How does a small helical binder hold on to a surface where nonpolar side chains lie among many acidic ones? The site on this target, a DUF3140 domain-containing protein from Actinomycetes, is mostly helical, and a partner has to cover its greasy parts while leaving its charges paired or in water. All structures and binding effects here are computed, and none comes from an experiment.

Target sequence: MTDHADPGVDMLWEEFHRVVNMSSDELRSWLLTSASGEEGFRSSPDLGVAELGRRVLHVLAKRKGDLTSADVETMNRVVDLVEERRSGAPADAGGRDEWRRELMSVGHDPLRPSGFDSLE

Starting binder, 63 residues: SIEEELAYLKRVAQDAIAFLRKMRREGVKSEWDRKLLRRAEKYAKRYAKHLPGDKAVQDYLAE

Modelled complex:
């Protein structure tokens, strides 16, 4: 069951890795920088998102065959969050900065090219 | 490339349709299956618009 154990998981795994466009090292550095930049463990507007980002690091270290139901939930939450936030991207500069930081905390930098926005 | 994008879309849609058929055969048994079901339906519809000649997708939609 290890190569196509569940087509729903296969579908989600592909989308998750397209959505998470930061490397494990980049995400780890970002989470550490965000925490230290605001006196320890409070750096982003939502601590729940930073915890989700740490779960993303955990998932990125796994093989598809080793995923648990909690990992699947993490991937679902990340894909949903990114889709929701990108569909409602704020127009103002301050809002866009906060929006970008939230997305980066789960491994998605919205300013990176997506095949449609290769120019930044 | 466009070939890589089409291959990606086809792969994701095929997995989505396979999951939808599995859920219809076996029933939805968990909350995470329900979440995946909703996502699979979205992707199947999206894929169908771009590949009207794909027999597997069109056969599913006709069911």
């Amino acid at each position: 069951m290890t190569d196509h154990a569940d087509p729903g998981v296969d579908m989600l795994w592909e989308e998750f890795h397209r959505v998470v466009n930061m490397s494990s090292d980049e995400l780890r550095s970002w989470l550490l920088t965000s925490a230290s930049g605001e006196e320890g463990f409070r750096s982003s507007p939502d601590l729940g998102v930073a915890e989700l980002g740490r779960r993303v690091l955990h998932v990125l270290a796994k093989r598809k065959g080793d995923l648990t139901s909690a990992d699947v939930e993490t991937m679902n939450r990340v894909v949903d969050l990114v889709e929701e936030r990108r569909s409602g991207a704020p127009a103002d500069a301050g809002g866009r900065d906060e929006w970008r930081r939230e997305l980066m905390s789960v491994g998605h930098d919205p300013l990176r090219p997506s095949g449609f926005d290769s120019l930044e | 490339s466009i070939e890589e994008e089409l291959a990606y879309l086809k792969r994701v849609a095929q997995d989505a349709i396979a999951f939808l058929r599995k859920m219809r055969r076996e029933g939805v048994k968990s909350e995470w299956d329900r979440k995946l079901l909703r996502r699979a339906e979205k992707y199947a519809k999206r894929y169908a618009k771009h590949l009207p000649g794909d027999k597997a997708v069109q056969d599913y939609l006709a069911e």

On the binder's first helix, Y8 and R11 meet target E14, while A18 and F19 lie against target P7. On the second, R39, A40 and Y43 gather around target M11. Each design edits the best design so far, initially this starting binder, and is compared with it.

What happens when A16M and K42N are made together?

Result: Predicted binding is greatly reduced. A16, in the first helix, only grazes target M11, and K42, in the second, forms a salt bridge with target E83. The edited binder cannot be placed reliably. Crowding by methionine, loss of the charge pair or both could be responsible.

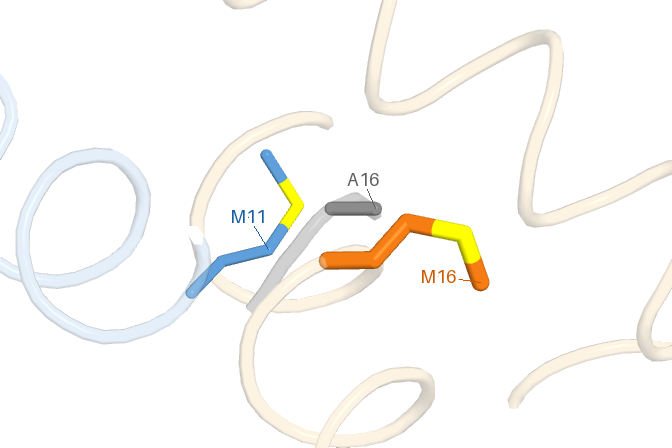
A16M beside target M11, with the old side chain in gray, the new one in orange and target residues in blue. Here and below, any dashes link polar atoms that lie close in one sampled model; a bond that most other predictions lack is treated as absent in the text.

How do L36Q and Y43L affect the second helix's hold on the target?

Result: Predicted binding is essentially unchanged, and neither edit is kept. L36 rests against target G8 and L12, whereas glutamine hydrogen bonds to the G8 backbone and touches target M11. Leucine at 43 retains the tyrosine's packing against target M11 and E15 but has no hydroxyl to bond with E15. Gains and losses may cancel.

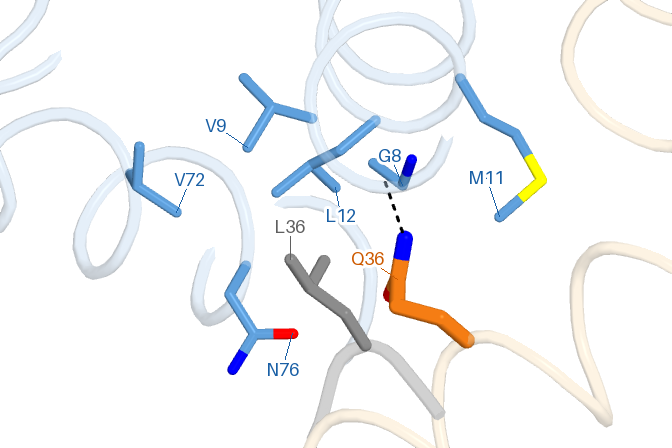
L36Q among target G8, M11, L12 and their neighbors.

What does A16L do on its own?

Result: This design comes out far behind in the prediction. Alanine's light touch on target M11 gives way to a complex with no dependable arrangement. Leucine is nonpolar and suits helices, so its size is the likely difficulty.

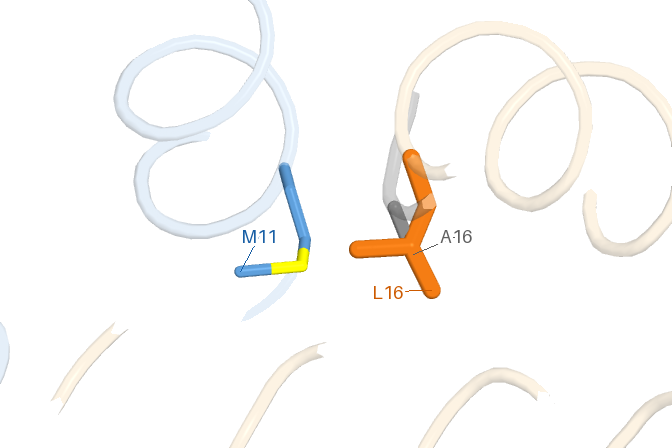
A16L near target M11, with the variant laid onto the earlier design's pose.

What about A18M, also in the first helix?

Result: Predicted affinity stays about level, so alanine remains. Both side chains lie against target P7, and methionine's extra length finds no further partner.

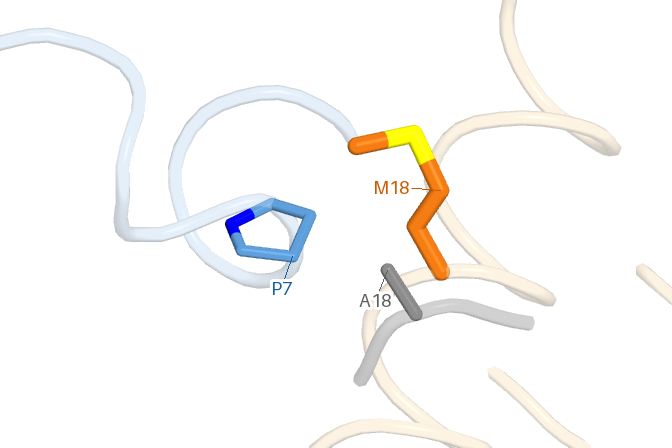
A18M next to target P7.

How does A40V fare?

Result: The calculation strongly disfavors it. A40 sits in the second helix directly against target M11, and with valine there is no trustworthy binding geometry. Two extra methyl groups may be more than this close fit can hold.

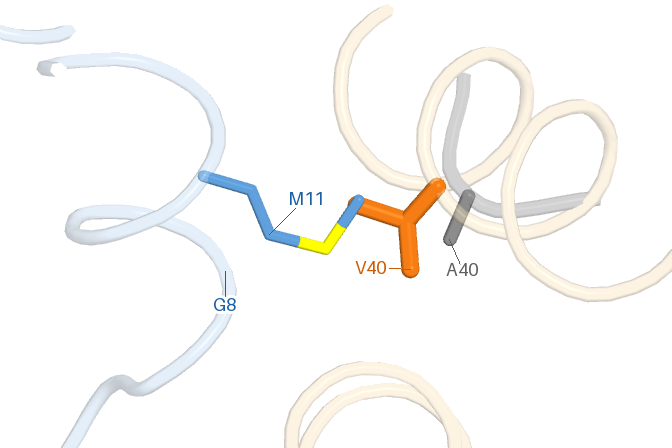
A40V with target G8 and M11.

What follows from E5G, near the start of the first helix?

Result: The edit is predicted to boost binding, and this becomes the best design so far. E5 has no lasting target contact, and glycine only brushes target L119. Nearby, however, binder L6 now meets L119 and binder Y8 meets target F116. Removing a negative charge near an acidic target, or loosening the helix end, may let these neighbors settle in.

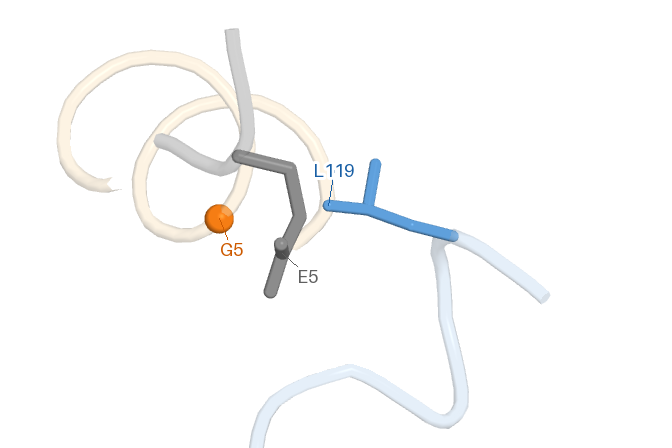
E5G near target L119.

With G5 in place, what is the effect of F19W?

Result: Predicted affinity is much lower. The phenyl ring of F19, in the first helix, covers target P7 and G8, where the lack of a glycine side chain allows a close approach. The tryptophan design has no reliable placement, suggesting that a double ring is too large here.

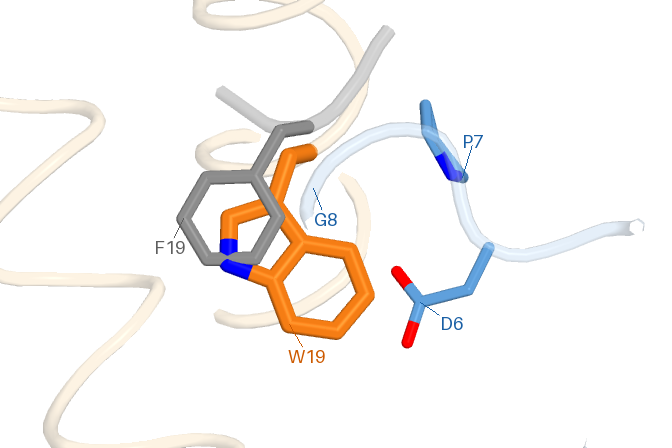
F19W with target D6, P7 and G8.

How does the first helix respond to D15W?

Result: The edit is predicted to diminish binding sharply. D15 touches target D10 and M11, placing two negative charges close together. Tryptophan removes that repulsion and also reaches target P7, but binder Y8 loses its hydrogen bond to target E15, and binder R39 trades a salt bridge with target E83 for one with E15. The bulky ring may shift the wider interface.

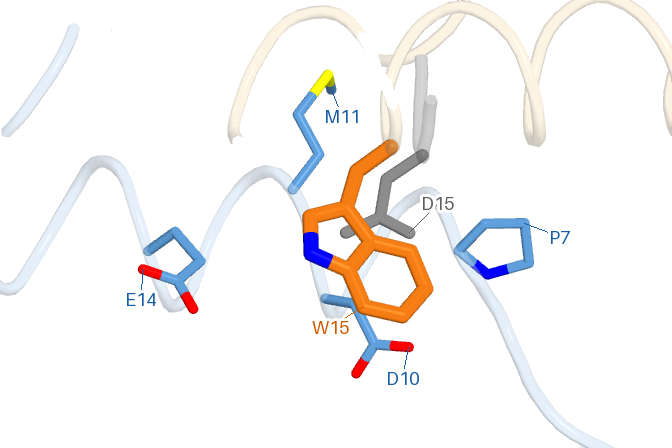
D15W among target P7, D10, M11 and E14.

What comes of pairing S1H with A18V?

Result: The pair falls far behind in the prediction. Position 1 has no stable target contact either way, and valine touches target P7 as alanine does. Farther off, binder W32 loses its packing against target E73 and N76. Valine's branched side chain suits helices poorly, which might matter, but the local contacts do not explain the drop and neither edit is tested alone.

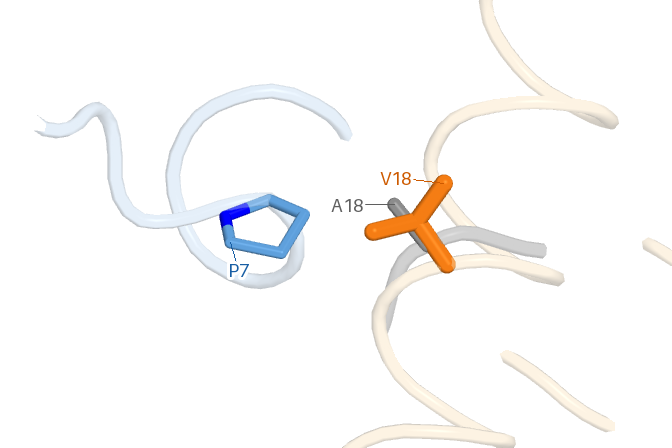
A18V beside target P7.

Where does A16I leave the binder?

Result: Predicted binding is severely reduced. In place of alanine's marginal contact with target M11, there is no well-defined complex. Isoleucine joins methionine and leucine in suggesting that position 16 has little spare room.

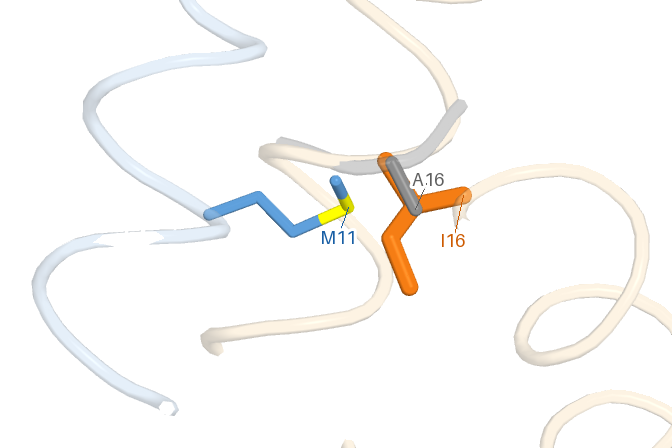
A16I next to target M11.

What do A13G and W32F, one in each helix, do together?

Result: The design comes out ahead in the prediction, and both edits join E5G in the best design so far. Position 13 makes no persistent target contact before or after. W32 lies against target E73 and N76, while phenylalanine keeps N76 and reaches the nonpolar target residues L12 and V72. Binder K22 also gains target P7. The smaller ring plausibly fits this greasy patch better, though its effect cannot be separated from that of A13G.

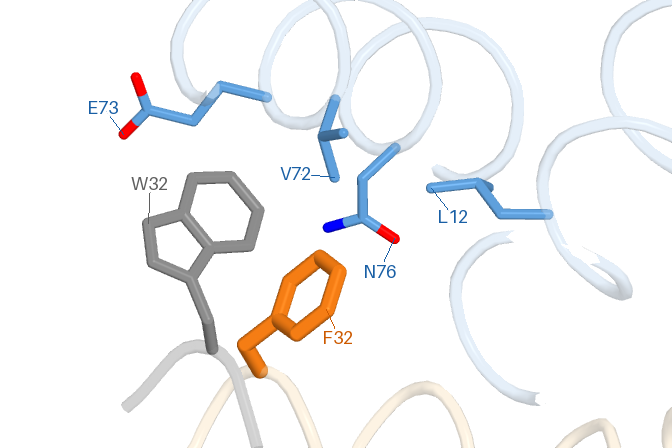
W32F among target L12, V72, E73 and N76.

How does K42R compare?

Result: The calculation shows no real preference, so lysine stays. Both residues form a salt bridge with target E83, and either positive group appears to serve.

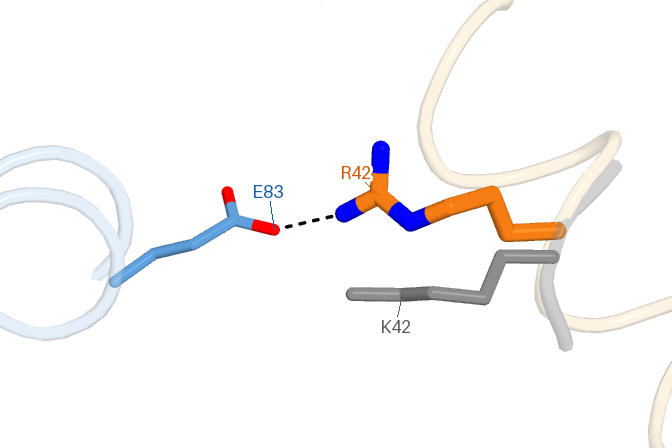
K42R beside target E83.

What does A16I do now that G13 and F32 are present?

Result: It is again heavily disfavored by the calculation. This time isoleucine is modelled against target M11, in fuller contact than alanine makes, but binder Y43 loses its own contact with M11. Bulk at 16 seems to disturb the surrounding fit.

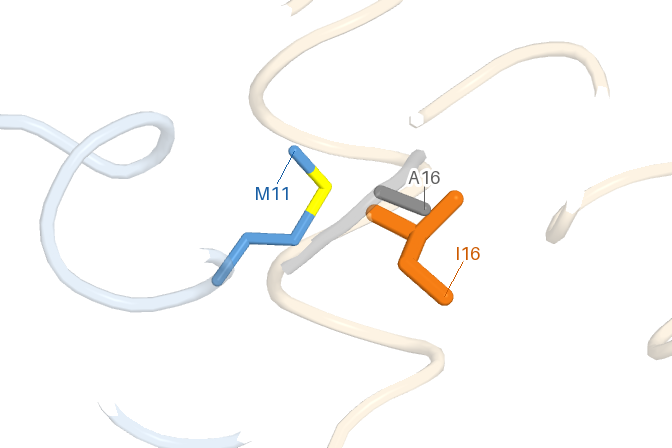
A16I with target M11.

What happens with R46L, farther along the second helix?

Result: Predicted affinity is higher, making this the best design so far. R46 touches target F116 and forms a salt bridge with target E120. Leucine gives up the charge pair but lies against both residues, and binder Y43 gains a hydrogen bond to target R18. A compact nonpolar group beside the aromatic ring may be worth more than a salt bridge that competes with water.

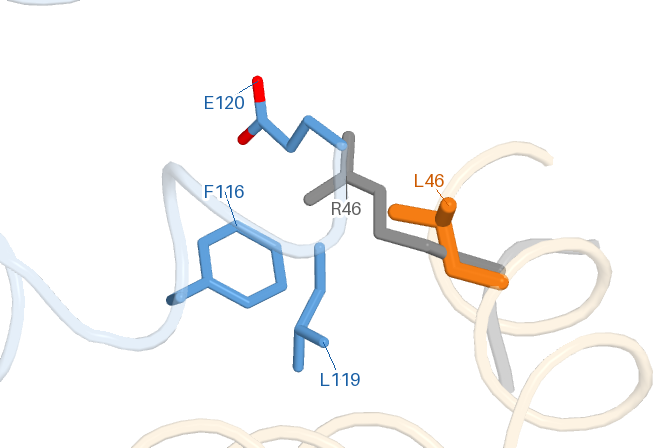
R46L with target F116, L119 and E120.

How does a design with Y8N and F32E fare?

Result: Predicted binding drops steeply. Asparagine at 8 keeps the hydrogen bond to target R18 and the contact with target F116, but loses the tyrosine's packing against target E14. Glutamate at 32 retains only target V72, giving up L12 and N76, and brings negative charge to an acidic surface. Binder K35 also loses its salt bridge with target D80. Either ring's removal could account for the drop.

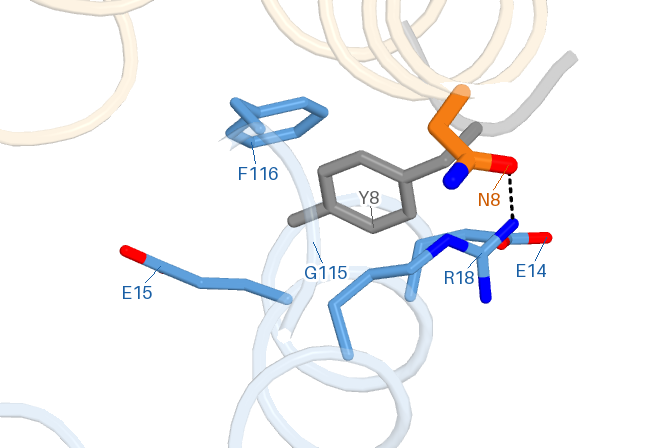
Y8N among target E14, E15, R18 and F116.

What is the effect of A16L on the binder carrying L46?

Result: It trails far behind in the prediction. Leucine presses against target M11 where alanine only skims it, and binder K42 gains a salt bridge with target E120. These contacts do not explain the loss, although strain from a larger residue would fit every design with an edit at 16.

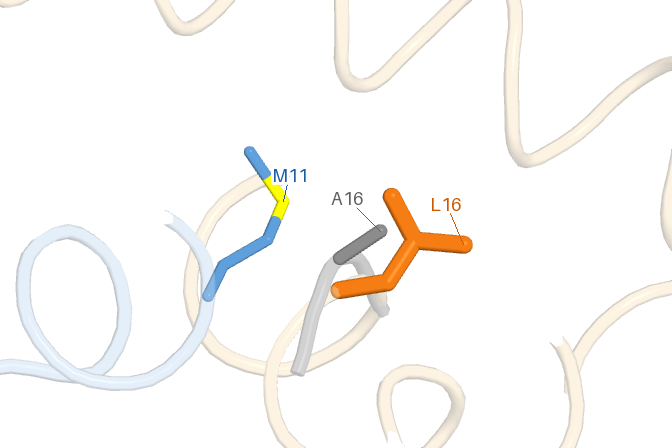
A16L beside target M11.

What does an aromatic ring bring in A18Y?

Result: Predicted binding is about the same, and the edit is not carried forward. Tyrosine keeps alanine's contact with target P7 and extends to target H4, while binder Y43 loses its hydrogen bond to target R18. The added reach brings no evident net benefit.

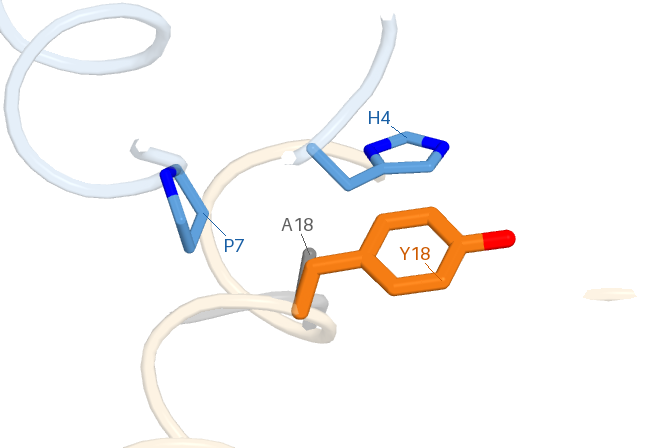
A18Y with target H4 and P7.

And a positive charge there, with A18K?

Result: The design is roughly even in the prediction, so A18 stays. Lysine rests on target P7 just as alanine does and forms no salt bridge, so its charge probably remains in water.

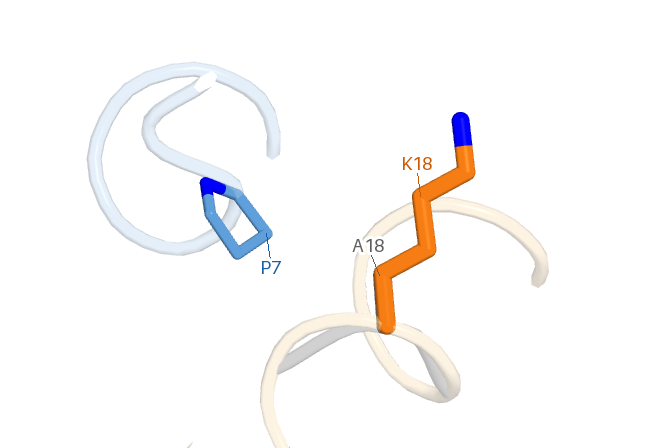
A18K next to target P7.

What changes with D15T?

Result: Predicted affinity hardly moves, and D15 is retained. Threonine preserves the packing against target D10 and M11 and removes a negative charge near target D10 and E14. However, hydrogen bonds from binder R39 to target N76 and from binder Y43 to target R18 disappear, perhaps offsetting that relief.

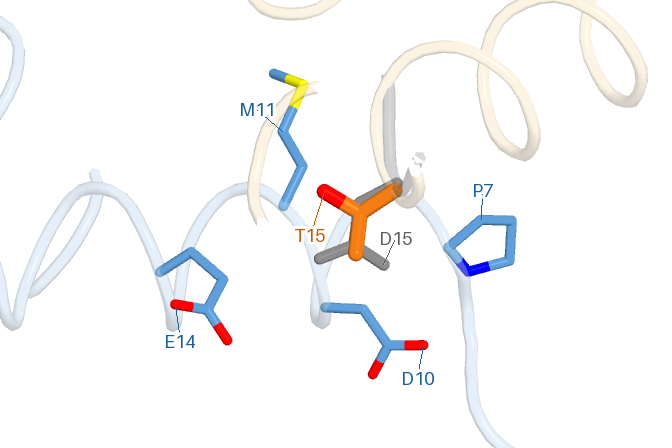
D15T among target P7, D10, M11 and E14.

Which design is best overall?

It carries E5G, A13G, W32F and R46L. Its predicted binding is greatly improved over the start, and its interface is modelled with confidence.

Final sequence: SIEEGLAYLKRVGQDAIAFLRKMRREGVKSEFDRKLLRRAEKYAKLYAKHLPGDKAVQDYLAE

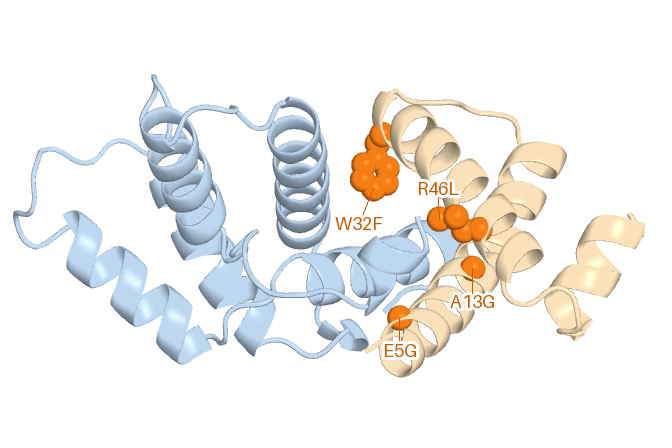
The whole final complex, with the target in pale blue, the binder in pale orange and side chains that differ from the start as orange spheres.

What does this target want from a binder?

The predictions favor a close nonpolar fit around target P7, G8 and M11, supplied by binder F19, L36, A40 and Y43, although glutamine at 36 with leucine at 43 is tolerated. On one side, F32, favored together with G13, covers target L12 and V72. On the other, Y8 and L46 meet target F116, and L6 and L9 meet target L119, with glycine preferred to glutamate at nearby position 5. Positive side chains pair with the surrounding target acids: binder R11 with E14, K35 with D80, R39 with E15, and R38 and either lysine or arginine at 42 with E83.

The calculation favors keeping alanine at 16 and 40, avoiding tryptophan at 15 and 19, and not replacing the rings at 8 and 32 together with small or acidic polar groups. Position 15 accepts aspartate or threonine. Position 18 accepts alanine, methionine, tyrosine or lysine with little predicted difference, while valine there, tested only alongside S1H, remains suspect.